# Reading a nanobody interface on a sigma factor

## The tryptophan and its basic neighbours

One tryptophan, the only one in the chain, gives this binding site its character. It sits on a helix of the target, a sigma factor (the sequence may be one domain of it), with positively charged side chains close by. The binder is a nanobody, a single antibody domain that makes contact through three variable loops (CDR1, CDR2 and CDR3) and, here, through its framework too.

Target sequence: MSNIESLEKFLKDYSCIDCKIRNLELEIEEFESTLITGVDTSREAISKTYKISSTVEDSTIRKEKLEKELNHLRFMKKKMDNVQSCLNEKEKTLLNIFMGISCNSGAAIKYNVTEQTICTWKRKLLIKISNLVYFKESLKIS

Starting binder sequence: DVQLVESGGGLVQPGGSLRLSCAASESLASIDEMAWYRQGPGEQRELVAVIDNKRETDYADSVKGRFTISRDNAKNMVYLLMSNLRPEDTAVYYCNRDGYPPWGQGTQVTVSS

Modelled complex:
């Protein structure tokens, strides 16, 4: 169930995914500006390359981590945007609950079913989305 | 959408048995999950049982061991075999593919001595 847990965590933040992506882009832009300023200062201390090289190397590694996270968020957003085209209206309503936009009791009233039924529907939807998002390359069609 | 017609309800004594039937207007072979729901007087619908296209089943805790859902794709039928019925099983029973409106008319089951 680790894929299920990871998906639940991601879905909680999915409604804000564009904002998170933009903020991460800004972090990278600010980091690049800081690095450029540090490189300009470093020109005067080229003879102390090992000290400056260690600081630049740490900064480069940190930037690479930010870029990997950004690419991951963009990839997951694209997958979830595609998954939503495959969901019916009930499933979209349930997705809103995972995203914190609505709640179990509201959906229970809308569909005139118990909250226990809503919880069952949510569990089934989460499994469906997990199977769509985490591709099984060895899936055999027989 | 698929048209679903429930039948087989009636009045039964506690401890009795009934078999509900659900006739589908389209082939069930293309439908992954079929389910039975029930709604008591003044209550919301409760999911009772579900069966998928691999005939794997799941049940509400309140009916486990007493109810059996089955499907016959060749006849486009879904069944709910209810055993050891209790007064609290009294409800209108609905067959549905996803719990999505519109609901059919349902079939009344009344368990009374």
């Amino acid at each position: 169930m680790s894929n299920i847990e990871s998906l639940e965590k991601f879905l909680k933040d999915y409604s804000c995914i564009d904002c998170k992506i933009r903020n991460l882009e800004l972090e990278i832009e600010e980091f690049e500006s800081t690095l450029i300023t540090g490189v300009d200062t470093s020109r005067e201390a080229i003879s102390k390359t090992y000290k400056i090289s260690s600081t630049v190397e740490d900064s480069t590694i940190r930037k690479e981590k930010l870029e990997k996270e950004l690419n991951h968020l963009r990839f997951m957003k694209k997958k979830m945007d595609n998954v939503q085209s495959c969901l019916n209206e009930k499933e979209k309503t349930l997705l809103n609950i995972f995203m914190g936009i609505s709640c179990n009791s509201g959906a229970a009233i809308k569909y005139n079913v118990t909250e226990q039924t809503i919880c069952t529907w949510k569990r089934k939807l989460l499994i469906k989305i997990s199977n769509l998002v985490y591709f099984k390359e060895s899936l055999k069609i027989s | 959408d698929v048209q679903l017609v429930e039948s087989g309800g009636g009045l039964v004594q506690p401890g009795g048995s009934l078999r509900l039937s659900c006739a589908a207007s389209e082939s069930l072979a293309s439908i992954d999950e079929m389910a039975w729901y029930r709604q008591g007087p003044g209550e919301q619908r409760e999911l009772v049982a579900v069966i998928d296209n691999k005939r794997e089943t799941d049940y509400a805790d309140s009916v486990k061991g007493r109810f059996t859902i089955s499907r016959d794709n060749a006849k486009n039928m879904v069944y709910l075999l209810m055993s050891n019925l209790r007064p609290e099983d009294t409800a209108v029973y609905y067959c549905n593919r996803d719990g999505y409106p519109p609901w059919g008319q349902g079939t009344q089951v009344t368990v009374s001595s």

Numbering simply counts along each chain as shown, not by an antibody scheme. Both the structures and the binding verdicts here are computed by structure prediction; nobody has measured them.

The target's tryptophan is Trp121. In the starting model, the binder's framework residue Tyr37 stacks against it and hydrogen-bonds to it. Nearby, the side chain of binder Gln44 hydrogen-bonds to the backbone of target Ala108 and Val113, binder Arg45 pairs backbone to backbone with target Asn112 and Thr114, and binder Leu47 nestles against target Thr117 and Thr120. The loops deal with charge: binder Glu33 in CDR1 forms a salt bridge with target Lys124, while in CDR3 the backbone of binder Asp98 hydrogen-bonds to target Lys90, which binder Tyr100 also covers.

Each trial changes the template, meaning the best design so far. Try to guess each outcome before reading the answer.

## CDR3 and CDR1 over Lys90 and Lys124

Q: Trial 1 applies G99K + Y100G to neighbouring CDR3 positions of the binder. How does the template respond?

A: Computed binding goes down, so the template stays as it is. Before the change, binder Tyr100 lies against target Lys90, and Gly99 only grazes Lys90 and Trp121. Afterwards the model gives no reliable placement for either new residue. Adding a positive charge beside target Lys90 may cause repulsion, but the two replacements come together and their effects can't be separated.

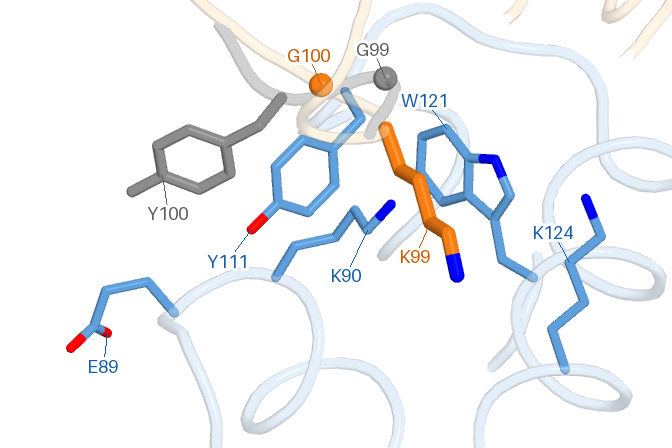
Close-up of G99K + Y100G laid onto the earlier design's pose, with the old side chains gray, the new ones orange, and target Glu89, Lys90, Tyr111, Trp121 and Lys124 blue. Each close-up shows one of several predicted models, with close polar atoms joined by dashes; only those that persist from model to model count as bonds in the text.

Q: Trial 2 applies E33D in CDR1 and D98Q in CDR3. What becomes of binding?

A: The pair is predicted to diminish binding, and neither replacement is kept. In the template, binder Glu33 holds target Lys124 by a salt bridge, and the backbone of binder Asp98 hydrogen-bonds to target Lys90. Neither contact can be read with confidence in the variant. E33D keeps the negative charge on a shorter side chain, whereas D98Q removes a charge; which matters more is left open.

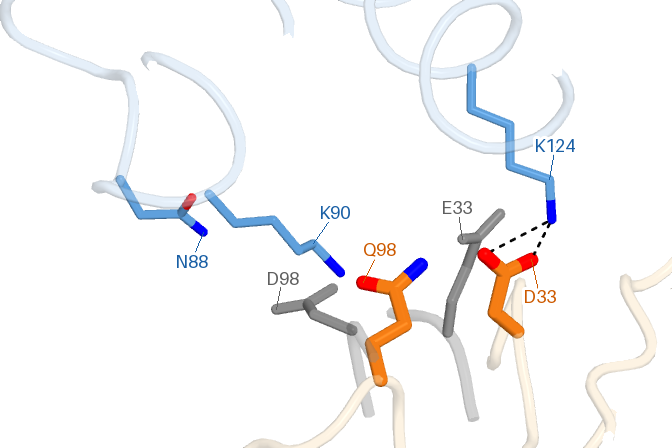
Close-up of E33D + D98Q with target Asn88, Lys90 and Lys124.

Q: Trial 3 applies D32N in CDR1 and Y100L in CDR3. Does the template change?

A: It does: computed binding goes up, and both replacements are carried forward. Binder residue 32 has no steady contact with the target before or after. At position 100, tyrosine covers only target Lys90, while leucine reaches both Lys90 and Tyr111. Binder Val50 in CDR2 also comes to rest on target Lys124. A greasy leucine plausibly suits the aromatic face of Tyr111, though the trial doesn't isolate it from D32N.

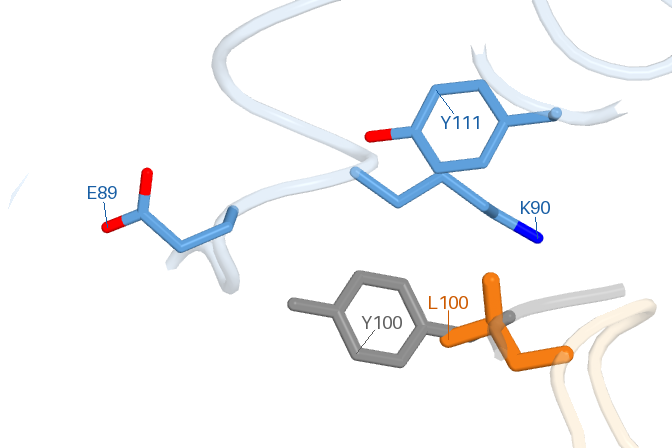
Close-up of Y100L with target Glu89, Lys90 and Tyr111.

## CDR3 beside Trp121 and Lys90

Q: Trial 4 applies G99S alone, giving the CDR3 glycine a small polar side chain. What follows?

A: Predicted binding falls a long way, and glycine stays in the template. Binder Gly99 has only a slight contact with target Trp121, and the serine that replaces it can't be placed confidently. With so little contact to lose, the size of the drop suggests that this spot has scant room for even a small side chain.

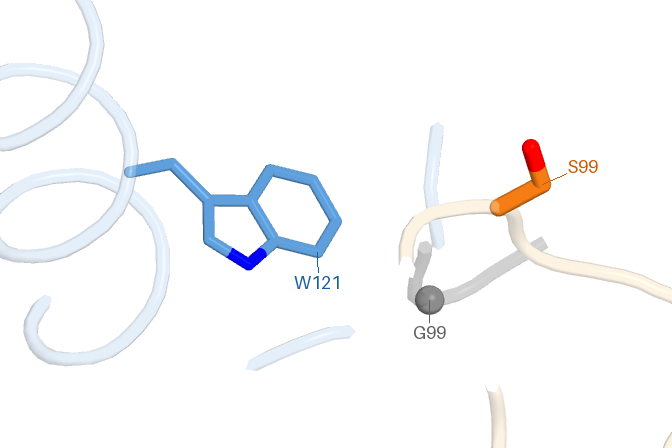
Close-up of G99S laid onto the earlier design's pose, with target Trp121.

Q: Trial 5 applies G99Y + L100F, placing two aromatic rings side by side in CDR3. How do they fare?

A: Computed binding goes down sharply, and the template keeps Gly99 and Leu100. Leucine's contacts with target Lys90 and Tyr111 give way to an uncertain pose, as does glycine's light touch on Trp121. Crowding by the added bulk is a likely reason, but the trial can't divide the loss between the two rings.

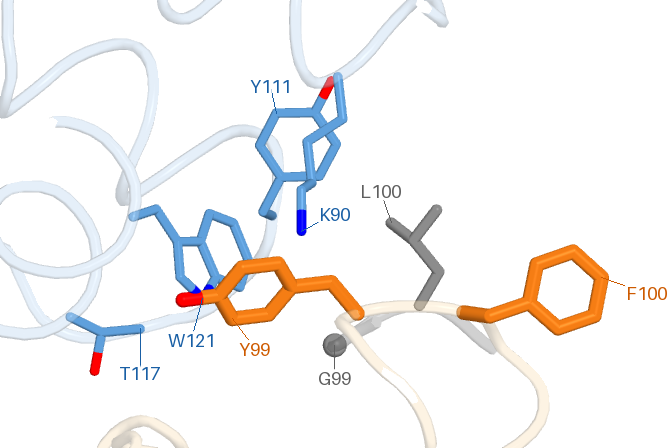
Close-up of G99Y + L100F laid onto the earlier design's pose, with target Lys90, Tyr111, Thr117 and Trp121.

Q: Trial 6 applies D98R, turning a negative CDR3 side chain into a positive one. What does the prediction say?

A: It says that binding is greatly diminished, so Asp98 remains. The template's backbone hydrogen bond from this residue to target Lys90 is no longer seen with confidence. An arginine here brings positive charge towards a lysine, and repulsion between them is a reasonable inference.

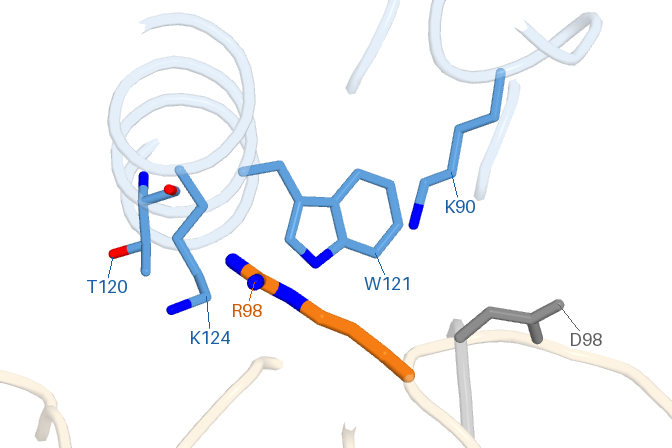
Close-up of D98R laid onto the earlier design's pose, with target Lys90, Thr120, Trp121 and Lys124.

Q: Trial 7 applies D98N, which nearly preserves the side chain's size but removes its charge. Is that enough of a match?

A: Not by this prediction: computed binding drops heavily, and the template is unchanged. Again the backbone hydrogen bond to target Lys90 can't be confirmed, because the variant has no dependable pose. Since aspartate and asparagine are so alike in size, the negative charge itself probably matters near Lys90.

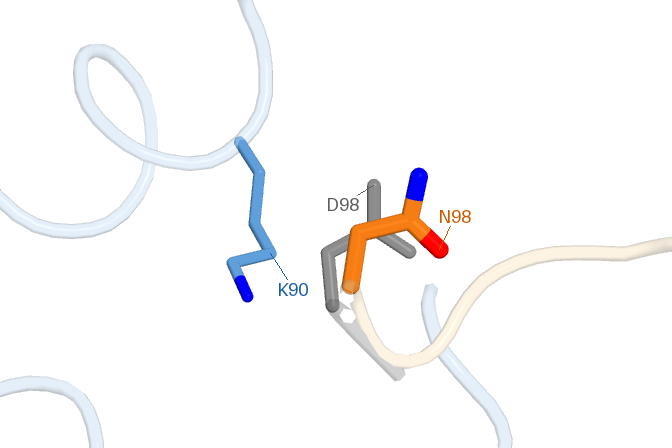
Close-up of D98N laid onto the earlier design's pose, with target Lys90.

Q: Trial 8 applies D58S in CDR2 and G99Y in CDR3. Where does that leave the template?

A: It stays put, since the pair is predicted to diminish binding by a large margin. Binder Asp58 has been forming a salt bridge with target Arg123, something an uncharged serine can't do. Binder Gly99 has been brushing target Trp121. Neither new residue is placed with confidence, and the trial doesn't show how much each contributes to the loss.

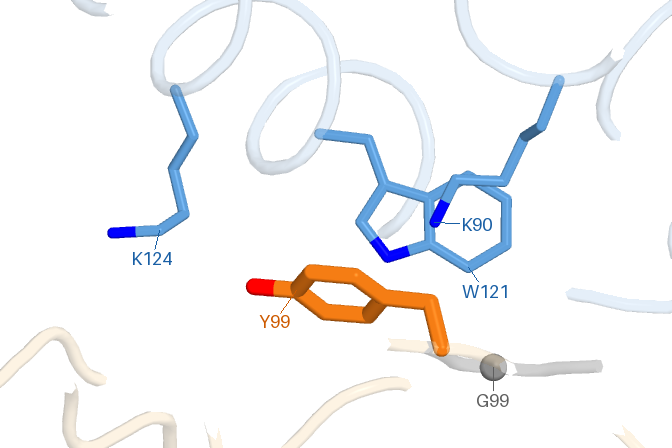
Close-up of G99Y laid onto the earlier design's pose, with target Lys90, Trp121 and Lys124.

Q: Trial 9 applies L100W, exchanging leucine for the largest aromatic side chain. What is the verdict?

A: Computed binding goes down, and leucine is retained. Yet tryptophan keeps the contacts with target Lys90 and Tyr111 and adds one with Glu89. The contact list therefore doesn't explain the result; an excess of bulk is one possibility.

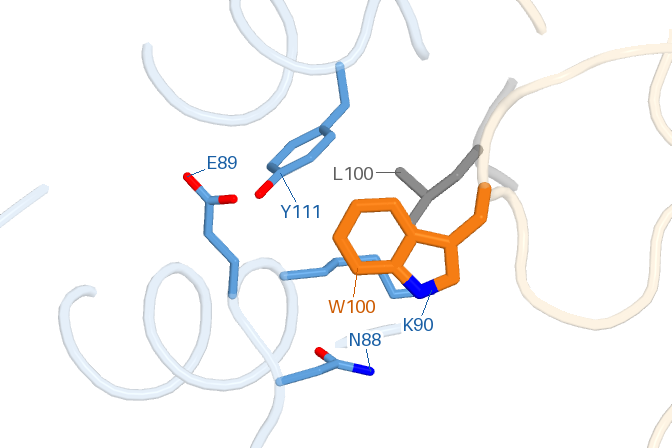
Close-up of L100W with target Asn88, Glu89, Lys90 and Tyr111.

## CDR2 facing Arg123 and Lys124

Q: Trial 10 applies K54N, exchanging a positive CDR2 side chain for a neutral polar one. Does it register?

A: Yes, it is predicted to boost binding, and Asn54 joins the template. Neither the lysine nor the asparagine has a steady contact with the target, so contacts don't account for the gain. Removing a positive charge from a binder that faces a lysine-rich site may help, but that is only a guess from charge.

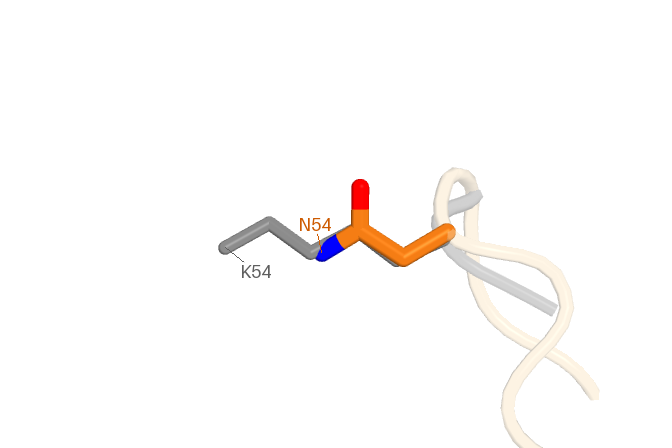
Close-up of K54N, with no target residue near enough to be drawn.

Q: Trial 11 applies D58Q, leaving a polar CDR2 side chain but no charge. How does it compare?

A: Far less well: computed binding falls steeply, and Asp58 stays. The aspartate's salt bridge with target Arg123 is gone, and the glutamine has no trustworthy pose. Here the replacement stands alone, so the loss belongs to this position, and the missing negative charge is the likely cause.

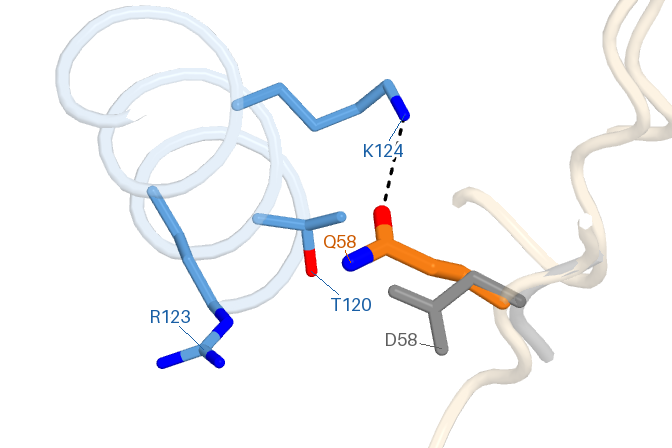
Close-up of D58Q with target Thr120, Arg123 and Lys124.

Q: Trial 12 applies V50S, exchanging a greasy CDR2 side chain for a small polar one. What changes?

A: Computed binding goes up, and Ser50 is carried forward. Valine merely rests on target Lys124, whereas serine hydrogen-bonds to it. Elsewhere, binder Gln44 now touches target Thr114, and binder Asp58 touches Lys124. A polar partner plausibly suits a charged lysine better than a greasy one does.

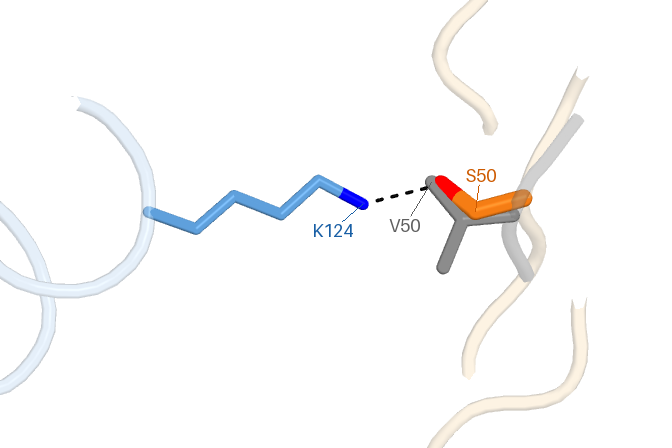
Close-up of V50S with target Lys124.

## CDR3 between Lys90 and Tyr111

Q: Trial 13 applies L100N, putting a polar side chain where leucine sits. How does binding move?

A: Downward, by the computed ranking, so Leu100 is kept. The leucine's contacts with target Lys90 and Tyr111 disappear. Asparagine gains a hydrogen bond to target Asn88, and binder Arg45 gains a contact with Val113, but these don't make up the difference. Losing a greasy surface beside Tyr111 is a sensible explanation.

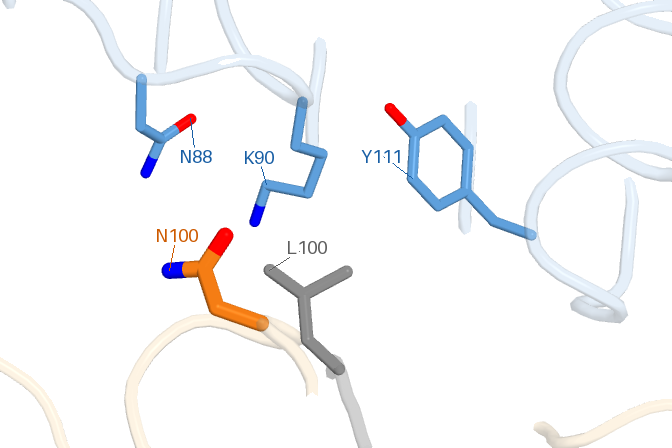
Close-up of L100N with target Asn88, Lys90 and Tyr111.

Q: Trial 14 applies L100G, removing the side chain at that CDR3 position altogether. What is the effect?

A: The change is predicted to diminish binding, and the template holds. Glycine has no steady contact with the target, so the coverage of Lys90 and Tyr111 is lost outright. The likely reason is simple: there is no side chain left to fill the space.

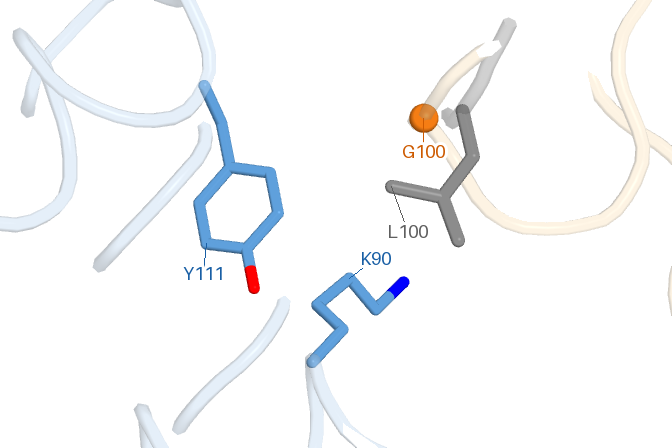
Close-up of L100G with target Lys90 and Tyr111.

Q: Trial 15 applies D58G in CDR2 and D98E in CDR3. What does the pair do?

A: It sends computed binding down by a wide margin, and both aspartates remain. Binder Asp58 loses its salt bridge with target Arg123 and its contact with Lys124, while the backbone hydrogen bond from residue 98 to Lys90 becomes uncertain. D58G removes a charge and D98E keeps one on a longer side chain, but the combined result can't be assigned to either.

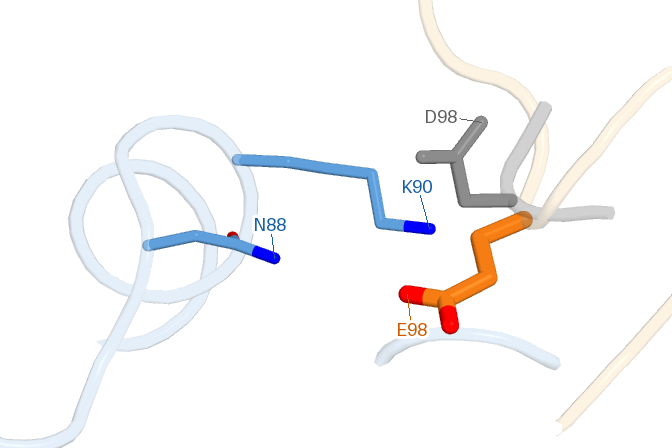
Close-up of D98E with target Asn88 and Lys90.

Q: Trial 16 applies D98G, which takes away the side chain but leaves the backbone. Does binding survive?

A: Computed binding goes down steeply, so Asp98 stays in place. Strikingly, the backbone hydrogen bond to target Lys90 persists, and binder Arg45 even gains a contact with Val113. The listed contacts don't explain the loss. They do imply that the backbone bond alone isn't sufficient, and that the aspartate side chain contributes in some way, perhaps through its charge.

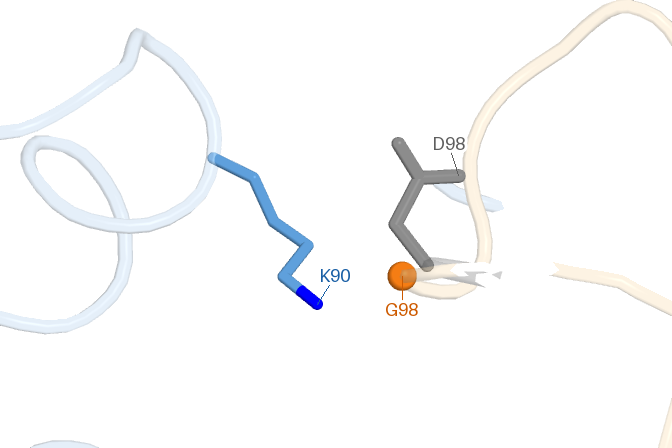
Close-up of D98G with target Lys90.

## CDR2 and the charge on Lys124

Q: Trial 17 applies S50D, giving CDR2 another negative charge. Which way does binding go?

A: Neither way to speak of: computed binding is about level, and the template keeps Ser50. The serine's hydrogen bond to target Lys124 is exchanged for a salt bridge and closer coverage of the same lysine. One polar contact seems to stand in for the other, with no clear net gain.

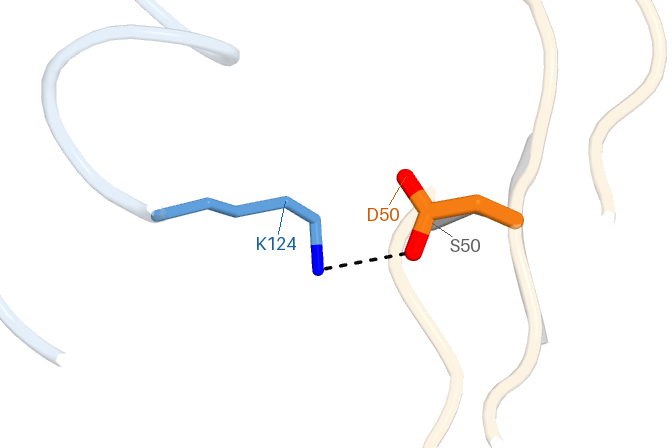
Close-up of S50D with target Lys124.

Q: Trial 18 applies D58L, placing a greasy side chain in CDR2 near target Arg123. What results?

A: Binding is predicted to diminish, and Asp58 is retained. Leucine rests on target Thr120 and Lys124, but the salt bridge with Arg123 is lost. Added greasy contact apparently doesn't replace an opposite charge here.

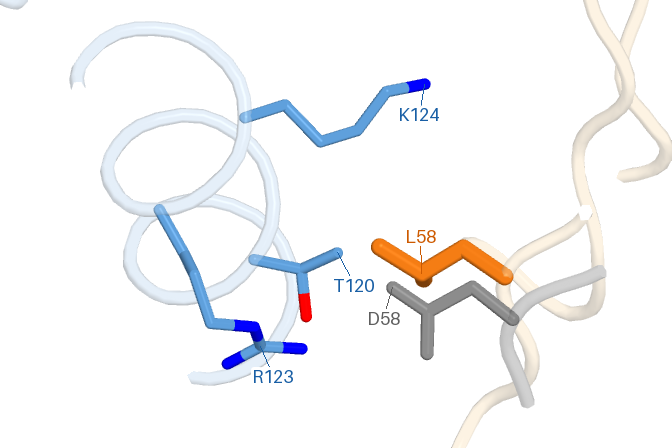
Close-up of D58L with target Thr120, Arg123 and Lys124.

## The whole interface

The best design is the template set in trial 12, which carries D32N + V50S + K54N + Y100L. Its computed binding is far better than the starting design's, although the predicted interface earns only moderate confidence.

Final binder sequence: DVQLVESGGGLVQPGGSLRLSCAASESLASINEMAWYRQGPGEQRELVASIDNNRETDYADSVKGRFTISRDNAKNMVYLLMSNLRPEDTAVYYCNRDGLPPWGQGTQVTVSS

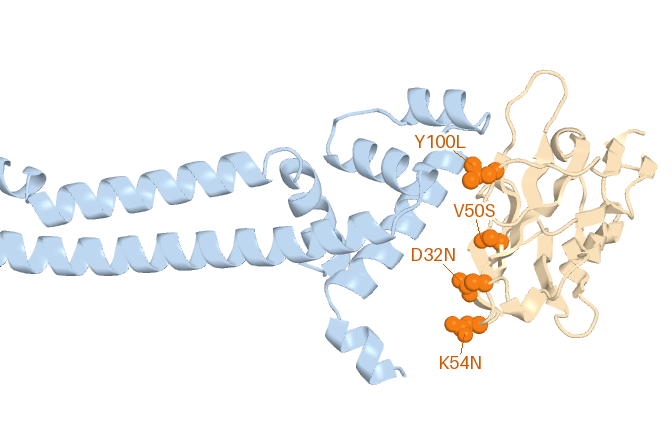
The whole final complex, with the target pale blue, the binder pale orange, and the side chains that differ from the start shown as orange spheres.

## What this target wants from a binder

The predictions favor negative charge opposite the target's basic residues. Binder Asp58 answers Arg123, and every replacement tried there lowers computed binding, including glutamine and leucine on their own. Glu33 pairs with Lys124, but its only test comes alongside another change. Position 50 also meets Lys124, where serine does better than valine and aspartate does about as well as serine.

In CDR3, the predictions favor keeping Asp98. Asparagine, arginine and glycine each cost a great deal alone, even when the backbone bond to Lys90 survives. Gly99 seems best left bare, since serine alone brings a large loss; lysine and tyrosine are tested there only in pairs. Position 100 favors a mid-sized greasy side chain against Lys90 and Tyr111: tryptophan, asparagine and glycine all do worse than leucine, though leucine's own advantage over tyrosine arrives together with D32N.

The framework contacts around Trp121 and the neighbouring loop, made by Tyr37, Gln44, Arg45 and Leu47, persist in the final model but are never tested by replacement. What the predictions advise against is positive charge at position 98, loss of charge at position 58, and any side chain at position 99. The benefit of K54N is a reminder that a residue without direct contact can still shift the prediction for reasons the contacts don't reveal.